Designing a minibinder against a HutD family protein

A tryptophan on a beta strand is the landmark of this site on a HutD family protein from Burkholderiales. Around it, the target offers backbone hydrogen bonding groups, aliphatic side chains and scattered charges to a binder of 84 residues.

The target sequence is: MKLISFDDLVATPWKNGGGVTRELACWPAGAALDDFLWRISIAEVNRSGPFSVFPGVDRVITLLEGDGMQLSFADGERHALTTPLLPYRFCGERNVNAQLAGAAS

The starting binder is: MRKKGDRVILSLELPEEIFRKIYRELRDKMSEEEIIELLANKIVEEAKKVLFSDKEFQKKVLEAAGKEKKEAVKVYRELAKEEQ

All structures and outcomes here are computed predictions, and none has been checked by experiment.

The binder's strand, residues 7 to 15, pairs with two stretches of target backbone, R39 to V45 on one side and D58 to E65 on the other. Its three helices and their loops add side-chain contacts. Each design is made from, and compared with, the best binder so far, called the reference. Replacements are always in the binder.

Design 1 makes the replacement R7->T at the start of the strand. The arginine lies against target L63, G68, M69 and L100 and hydrogen bonds to the backbone of G68 and L100. Swap in threonine and the binder is predicted to bind much like the reference. T7 loses target L63 and L100 but keeps the hydrogen bonds to V45 and G68, suggesting that arginine's reach adds little. The starting binder remains the reference.

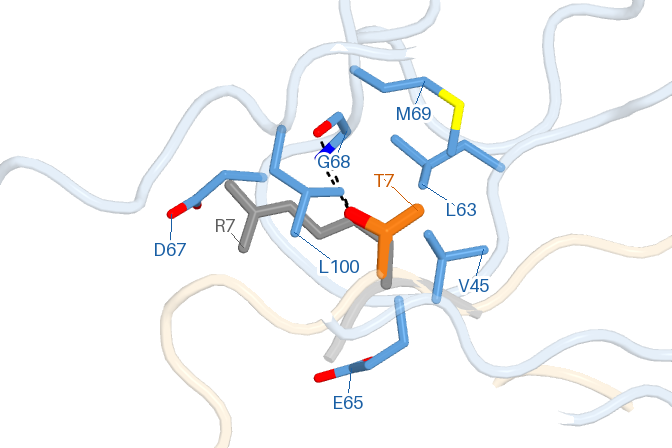
R7->T near target V45, G68, M69 and L100, with the old side chain gray, the new one orange and target residues blue. Here and below, any dashes link polar atoms that lie close in one sampled model; the description keeps to bonds found in a majority of the models.

Design 2 is E46->Q/D54->Q. E46, in the second helix, rests on target A25 and I40, while loop residue D54 has no lasting partner. Predicted recognition of the target is far poorer than in the reference. The binder cannot be placed reliably on the target, so there are no contacts to explain the loss. Two negative charges go at once, and either or both could matter.

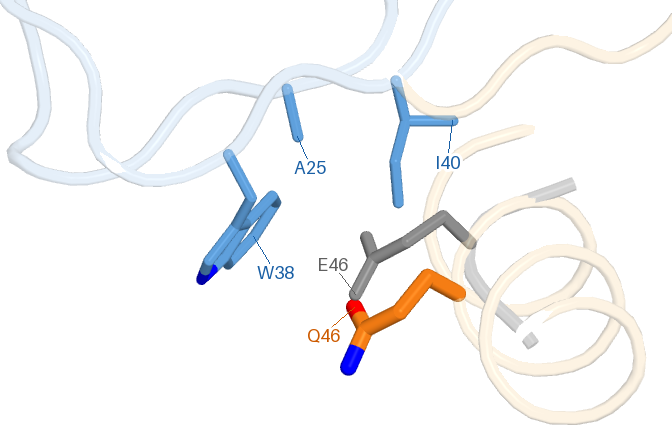
E46->Q with target A25, W38 and I40.

Design 3 tries K42->Y in the second helix, where lysine leans on the target's tryptophan W38 and on I40. With this replacement, the complex is expected to form about as readily. Tyrosine meets the same two residues, and binder V50 picks up target L24. The lysine's hydrocarbon stem probably already covers this patch adequately, and it is retained.

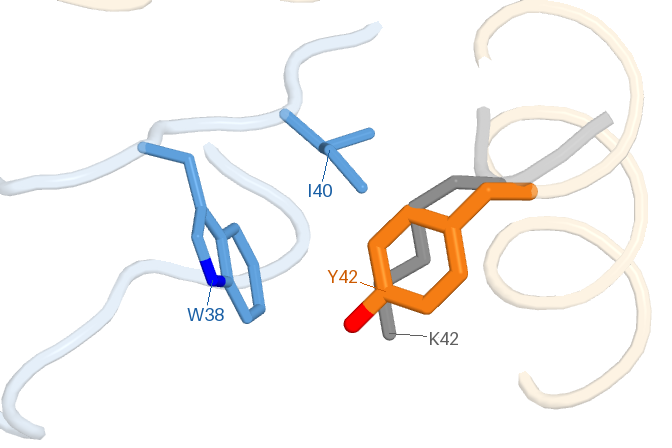
K42->Y beside target W38 and I40.

Design 4 combines two strand replacements, R7->T/S11->D. R7 reaches target L63, G68, M69 and L100, whereas S11 makes only a backbone hydrogen bond to target S41. Predicted affinity rises sharply. D11 keeps that bond, forms a salt bridge with target R59 and touches I61, while T7 stays with target V45 and G68. Because R7->T alone made little difference, the aspartate is the likely source of the gain, plausibly by giving the target's arginine a countercharge. Both replacements enter the new reference.

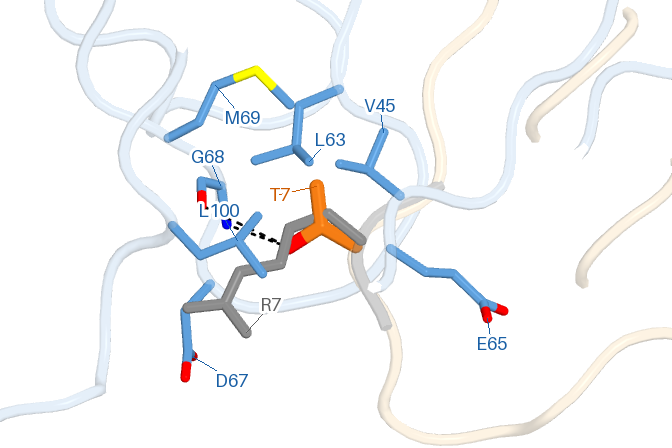
R7->T among target V45, L63, G68 and L100.

Design 5 is D11->A/K60->T. Both old residues form salt bridges, D11 with target R59 and K60, in the third helix, with target E65. The modelled grip on the target is far looser than before. A11 keeps only its backbone bond, and T60 settles against target L64. Losing both ion pairs is a reasonable explanation, though their shares cannot be separated. Neither replacement is kept.

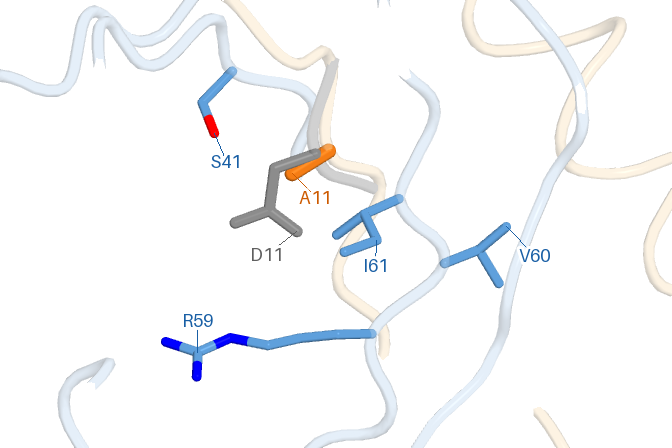
D11->A with target S41, R59 and I61.

Design 6 puts aromatic rings in the middle of the strand with D11->F/L12->F. D11 engages target R59 and I61, and L12 sits against target V60. Swap in the phenylalanines and predicted binding ends up about level with the reference, which stays in place. The salt bridge is gone, but F11 contacts target A43, F51 and I61, and F12 contacts target W38 and I40. Added hydrophobic burial may offset the lost ion pair.

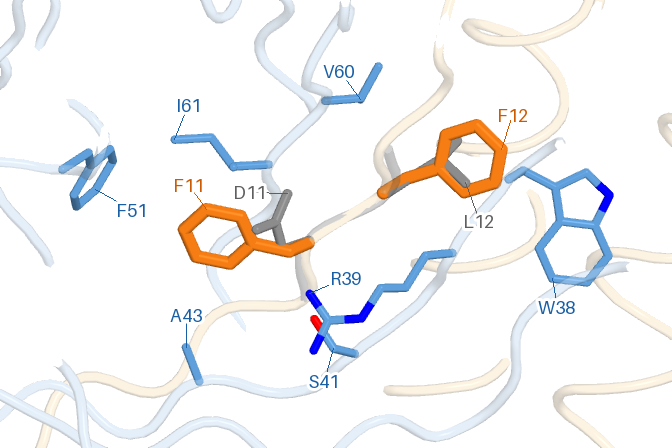
D11->F/L12->F among target W38, A43, F51, V60 and I61.

Design 7 removes a side chain with T7->G. The threonine touches target G68 and hydrogen bonds to its backbone. In this variant, computed recognition improves over the reference. G7 retains only the backbone pairing with target V45, but neighbouring D6 gains a backbone hydrogen bond to target D67, and binder I9 reaches target L63. Since arginine and threonine performed alike here, glycine's small size or flexibility may be what lets the strand end settle. This design becomes the reference, carrying G7 and D11.

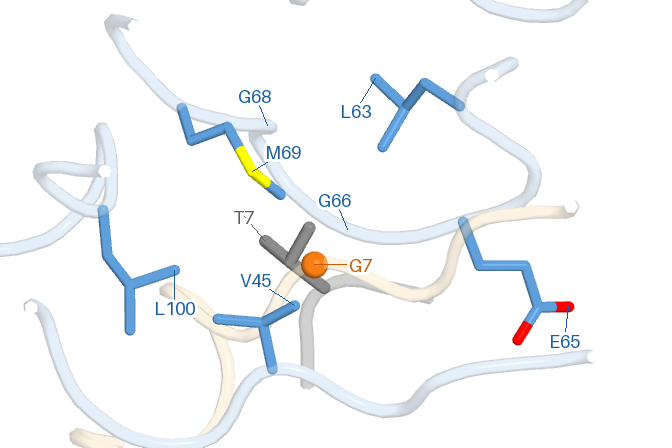
T7->G near target V45, L63 and G68.

Design 8 tries K49->R at the end of the second helix, where lysine touches target M1 and pairs with the backbone of target I4. The complex is predicted to form about as readily as before. Arginine trades M1 for a contact and a hydrogen bond with target K2. The pairing with I4 survives and may matter more than the choice of basic side chain. The reference is unchanged.

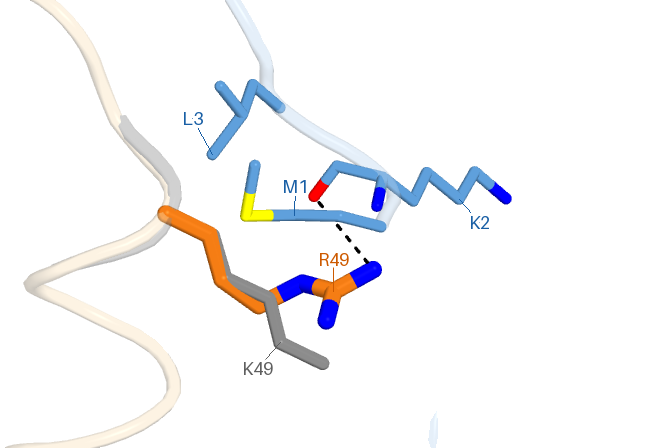
K49->R beside target M1, K2 and L3.

Design 9 is D11->M/F57->R. D11 bridges to target R59, and F57, in the third helix, covers target I42, L64 and E65. Computed affinity falls steeply, and the pair is dropped. Methionine touches target R59 and I61 without pairing charges, while R57 gains a salt bridge to target E65 but leaves I42 and L64. The new bridge apparently cannot make up for the lost ion pair and aromatic packing, though neither replacement is tested alone.

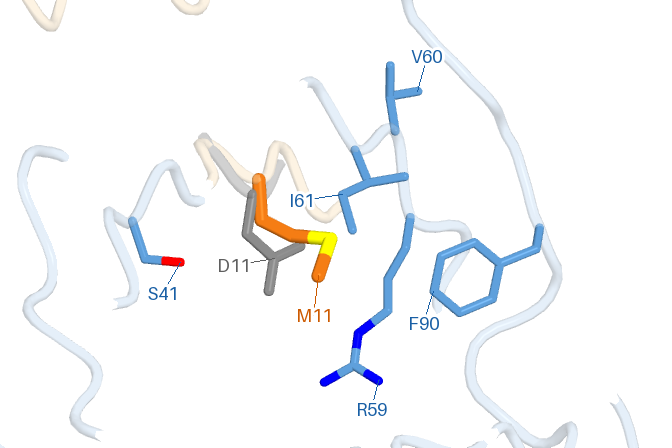
D11->M with target S41, R59, I61 and F90.

Design 10 reverses a charge in the third helix with E68->R. The glutamate lies against target V60 and T62, hydrogen bonding to both the side chain and backbone of T62. The predicted grip is much looser than before. Arginine still bonds to the T62 side chain, but its backbone bond shifts to target V60, and binder V61 loses target L64. These contacts do not fully explain so large a loss; a longer, positive side chain may disturb how the helix sits. E68 stays.

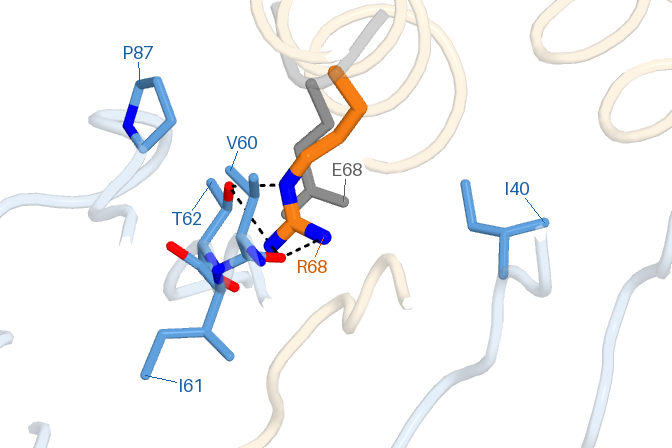
E68->R against target V60, I61 and T62.

Design 11 makes P15->N at the far end of the strand, where proline touches target F36 and V57. Swap in asparagine and the binder is expected to bind much like the reference. N15 hydrogen bonds to the backbone of target F36 and L37 but leaves V57. New hydrogen bonds often replace ones made to water, which may explain the even trade. Proline is retained.

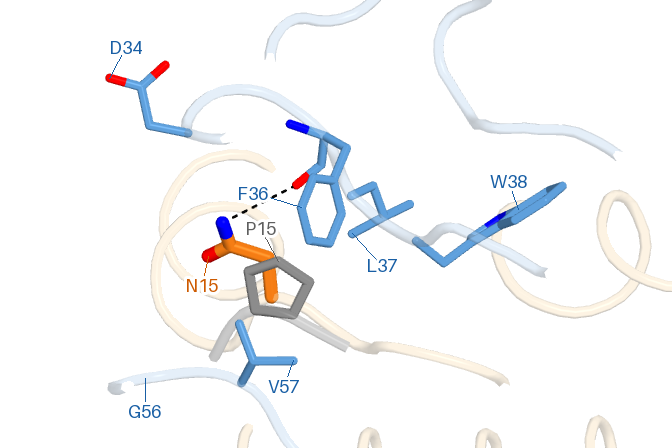
P15->N near target F36, L37 and V57.

Design 12 is I9->V/K49->Y. Strand residue I9 nestles among target A43, I61, T62 and L63, and K49 touches target M1. Modelled recognition is far poorer than in the reference. Of those four packing partners valine keeps only I61, while tyrosine adds target L3. The bond from binder D6 to target D67 also disappears. An underfilled hydrophobic pocket is a plausible cause, but the tyrosine cannot be ruled out. Neither is carried forward.

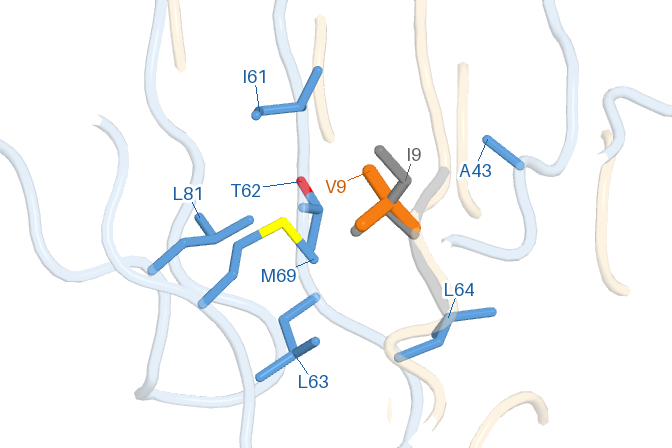
I9->V among target A43, I61, T62 and L63.

Design 13 tries I9->L in that same pocket of target A43, I61, T62 and L63. With leucine there, the complex is predicted to form about as readily. L9 keeps the backbone pairing with target A43 and turns its side chain toward V45, L63 and M69. The pocket seems to accept a different shape of the same hydrophobic volume. The reference keeps isoleucine.

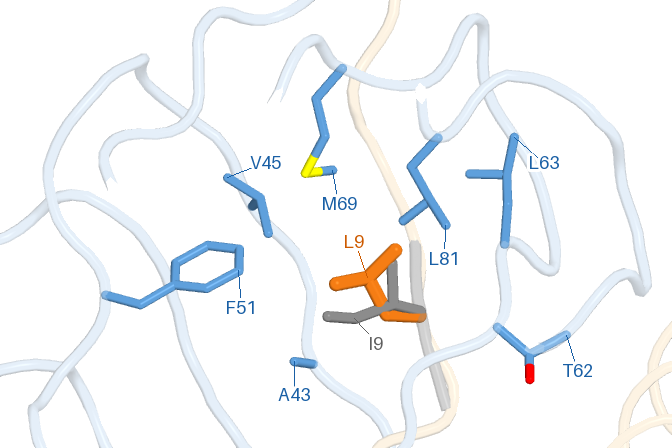
I9->L among target A43, V45, L63 and M69.

Design 14 is D6->T/V75->D. Loop residue D6 pairs with the backbone of target D67, and V75, in the third helix, rests on target D58 and R89. Predicted affinity drops greatly, so both are set aside. T6 only grazes the target, and D75 finds no stable partner. The lost backbone bond could be responsible, as could lost valine packing or repulsion between D75 and target D58.

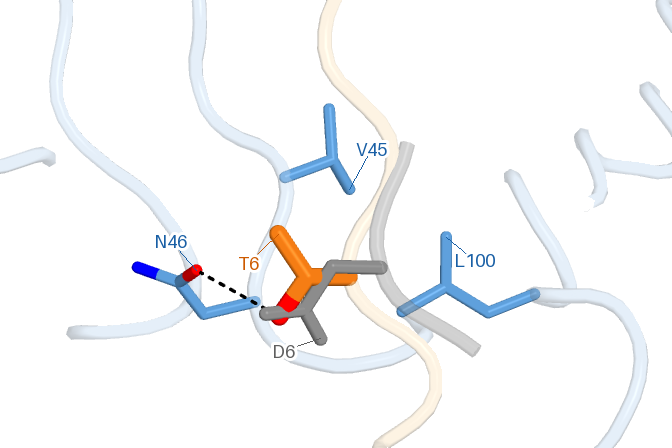
D6->T near target V45, N46 and L100.

Design 15 makes D6->E, lengthening the residue whose backbone bonds to target D67. The computed grip is about as tight as before, and the reference stands. E6 loses that bond and sits near the like charge of target E44. The bond therefore seems dispensable, which hints, without proving it, that V75->D contributes to the loss in design 14.

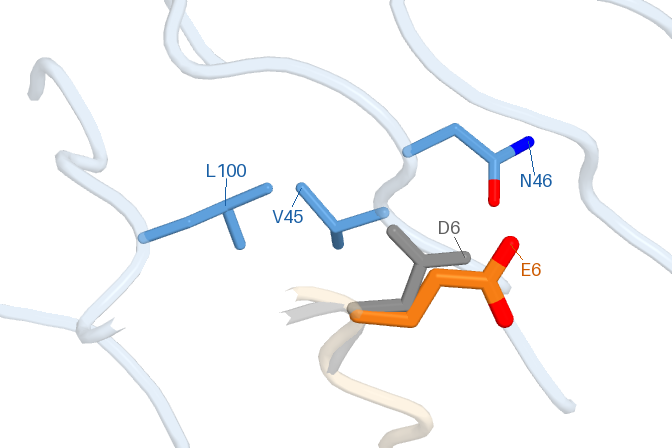
D6->E near target V45, N46 and L100.

Design 16 tries E71->N in the third helix, where glutamate touches target V60 and P87. Swap in asparagine and predicted binding stays about the same. The shorter side chain keeps V60 and loses P87, so neither that contact nor the charge appears essential. The replacement is not adopted.

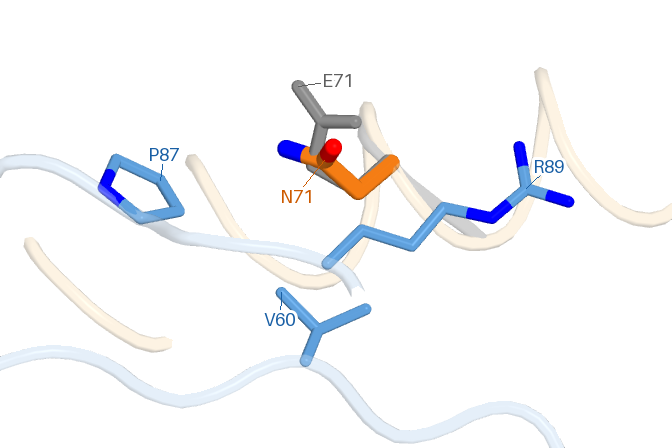
E71->N with target V60, P87 and R89.

Design 17 makes K67->R in the same helix. Lysine hydrogen bonds to the backbone of target L85 and lies against P87. Predicted recognition roughly equals that of the reference, which is retained. Arginine preserves both interactions and adds packing against L85, so either long, basic side chain seems able to serve this target loop.

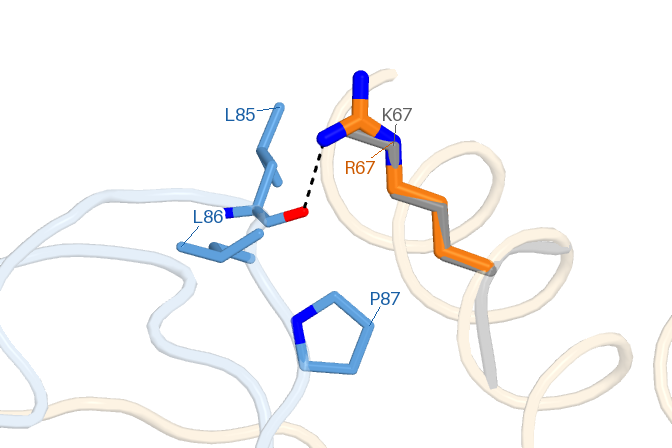
K67->R beside target L85, L86 and P87.

The best binder overall is design 7, which differs from the start by R7->G/S11->D. It is predicted to bind far better than the starting binder, and its interface is modelled with confidence.

Its sequence is: MRKKGDGVILDLELPEEIFRKIYRELRDKMSEEEIIELLANKIVEEAKKVLFSDKEFQKKVLEAAGKEKKEAVKVYRELAKEEQ

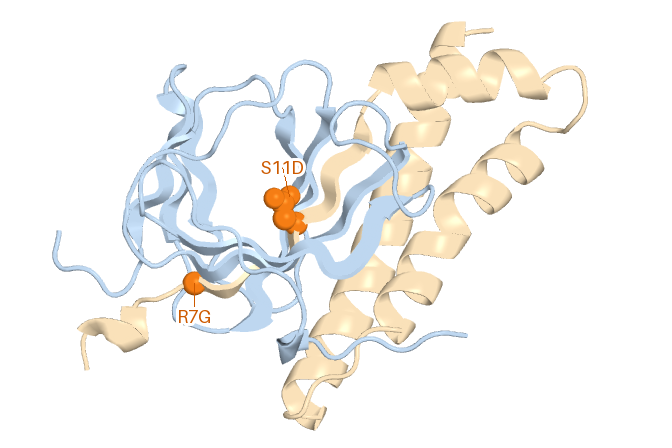
The whole final complex, with the target pale blue, the binder pale orange and the changed residues, R7->G/S11->D, as orange spheres.

For this target, the predictions favor a binder strand that pairs with target backbone on both sides. They favor glycine at binder position 7, a hydrophobic residue the size of isoleucine or leucine at 9, and aspartate at 11 facing target R59, although phenylalanines at both 11 and 12 do about as well. Around the strand, they favor glutamate over arginine at 68, against target T62. Evidence from paired replacements also supports, less directly, keeping binder F57 and V75 hydrophobic, K60 opposite target E65, and the acidic E46 and D54.

The predictions argue against reversing the charge at 68 and, more tentatively, against shrinking residue 9, putting an acid at 75, or giving up the salt bridge at 11 without ample packing in return. Binder positions 6, 15, 42, 49, 67 and 71 each tolerate the replacement tested alone there, but none gains from it, even when new contacts appear.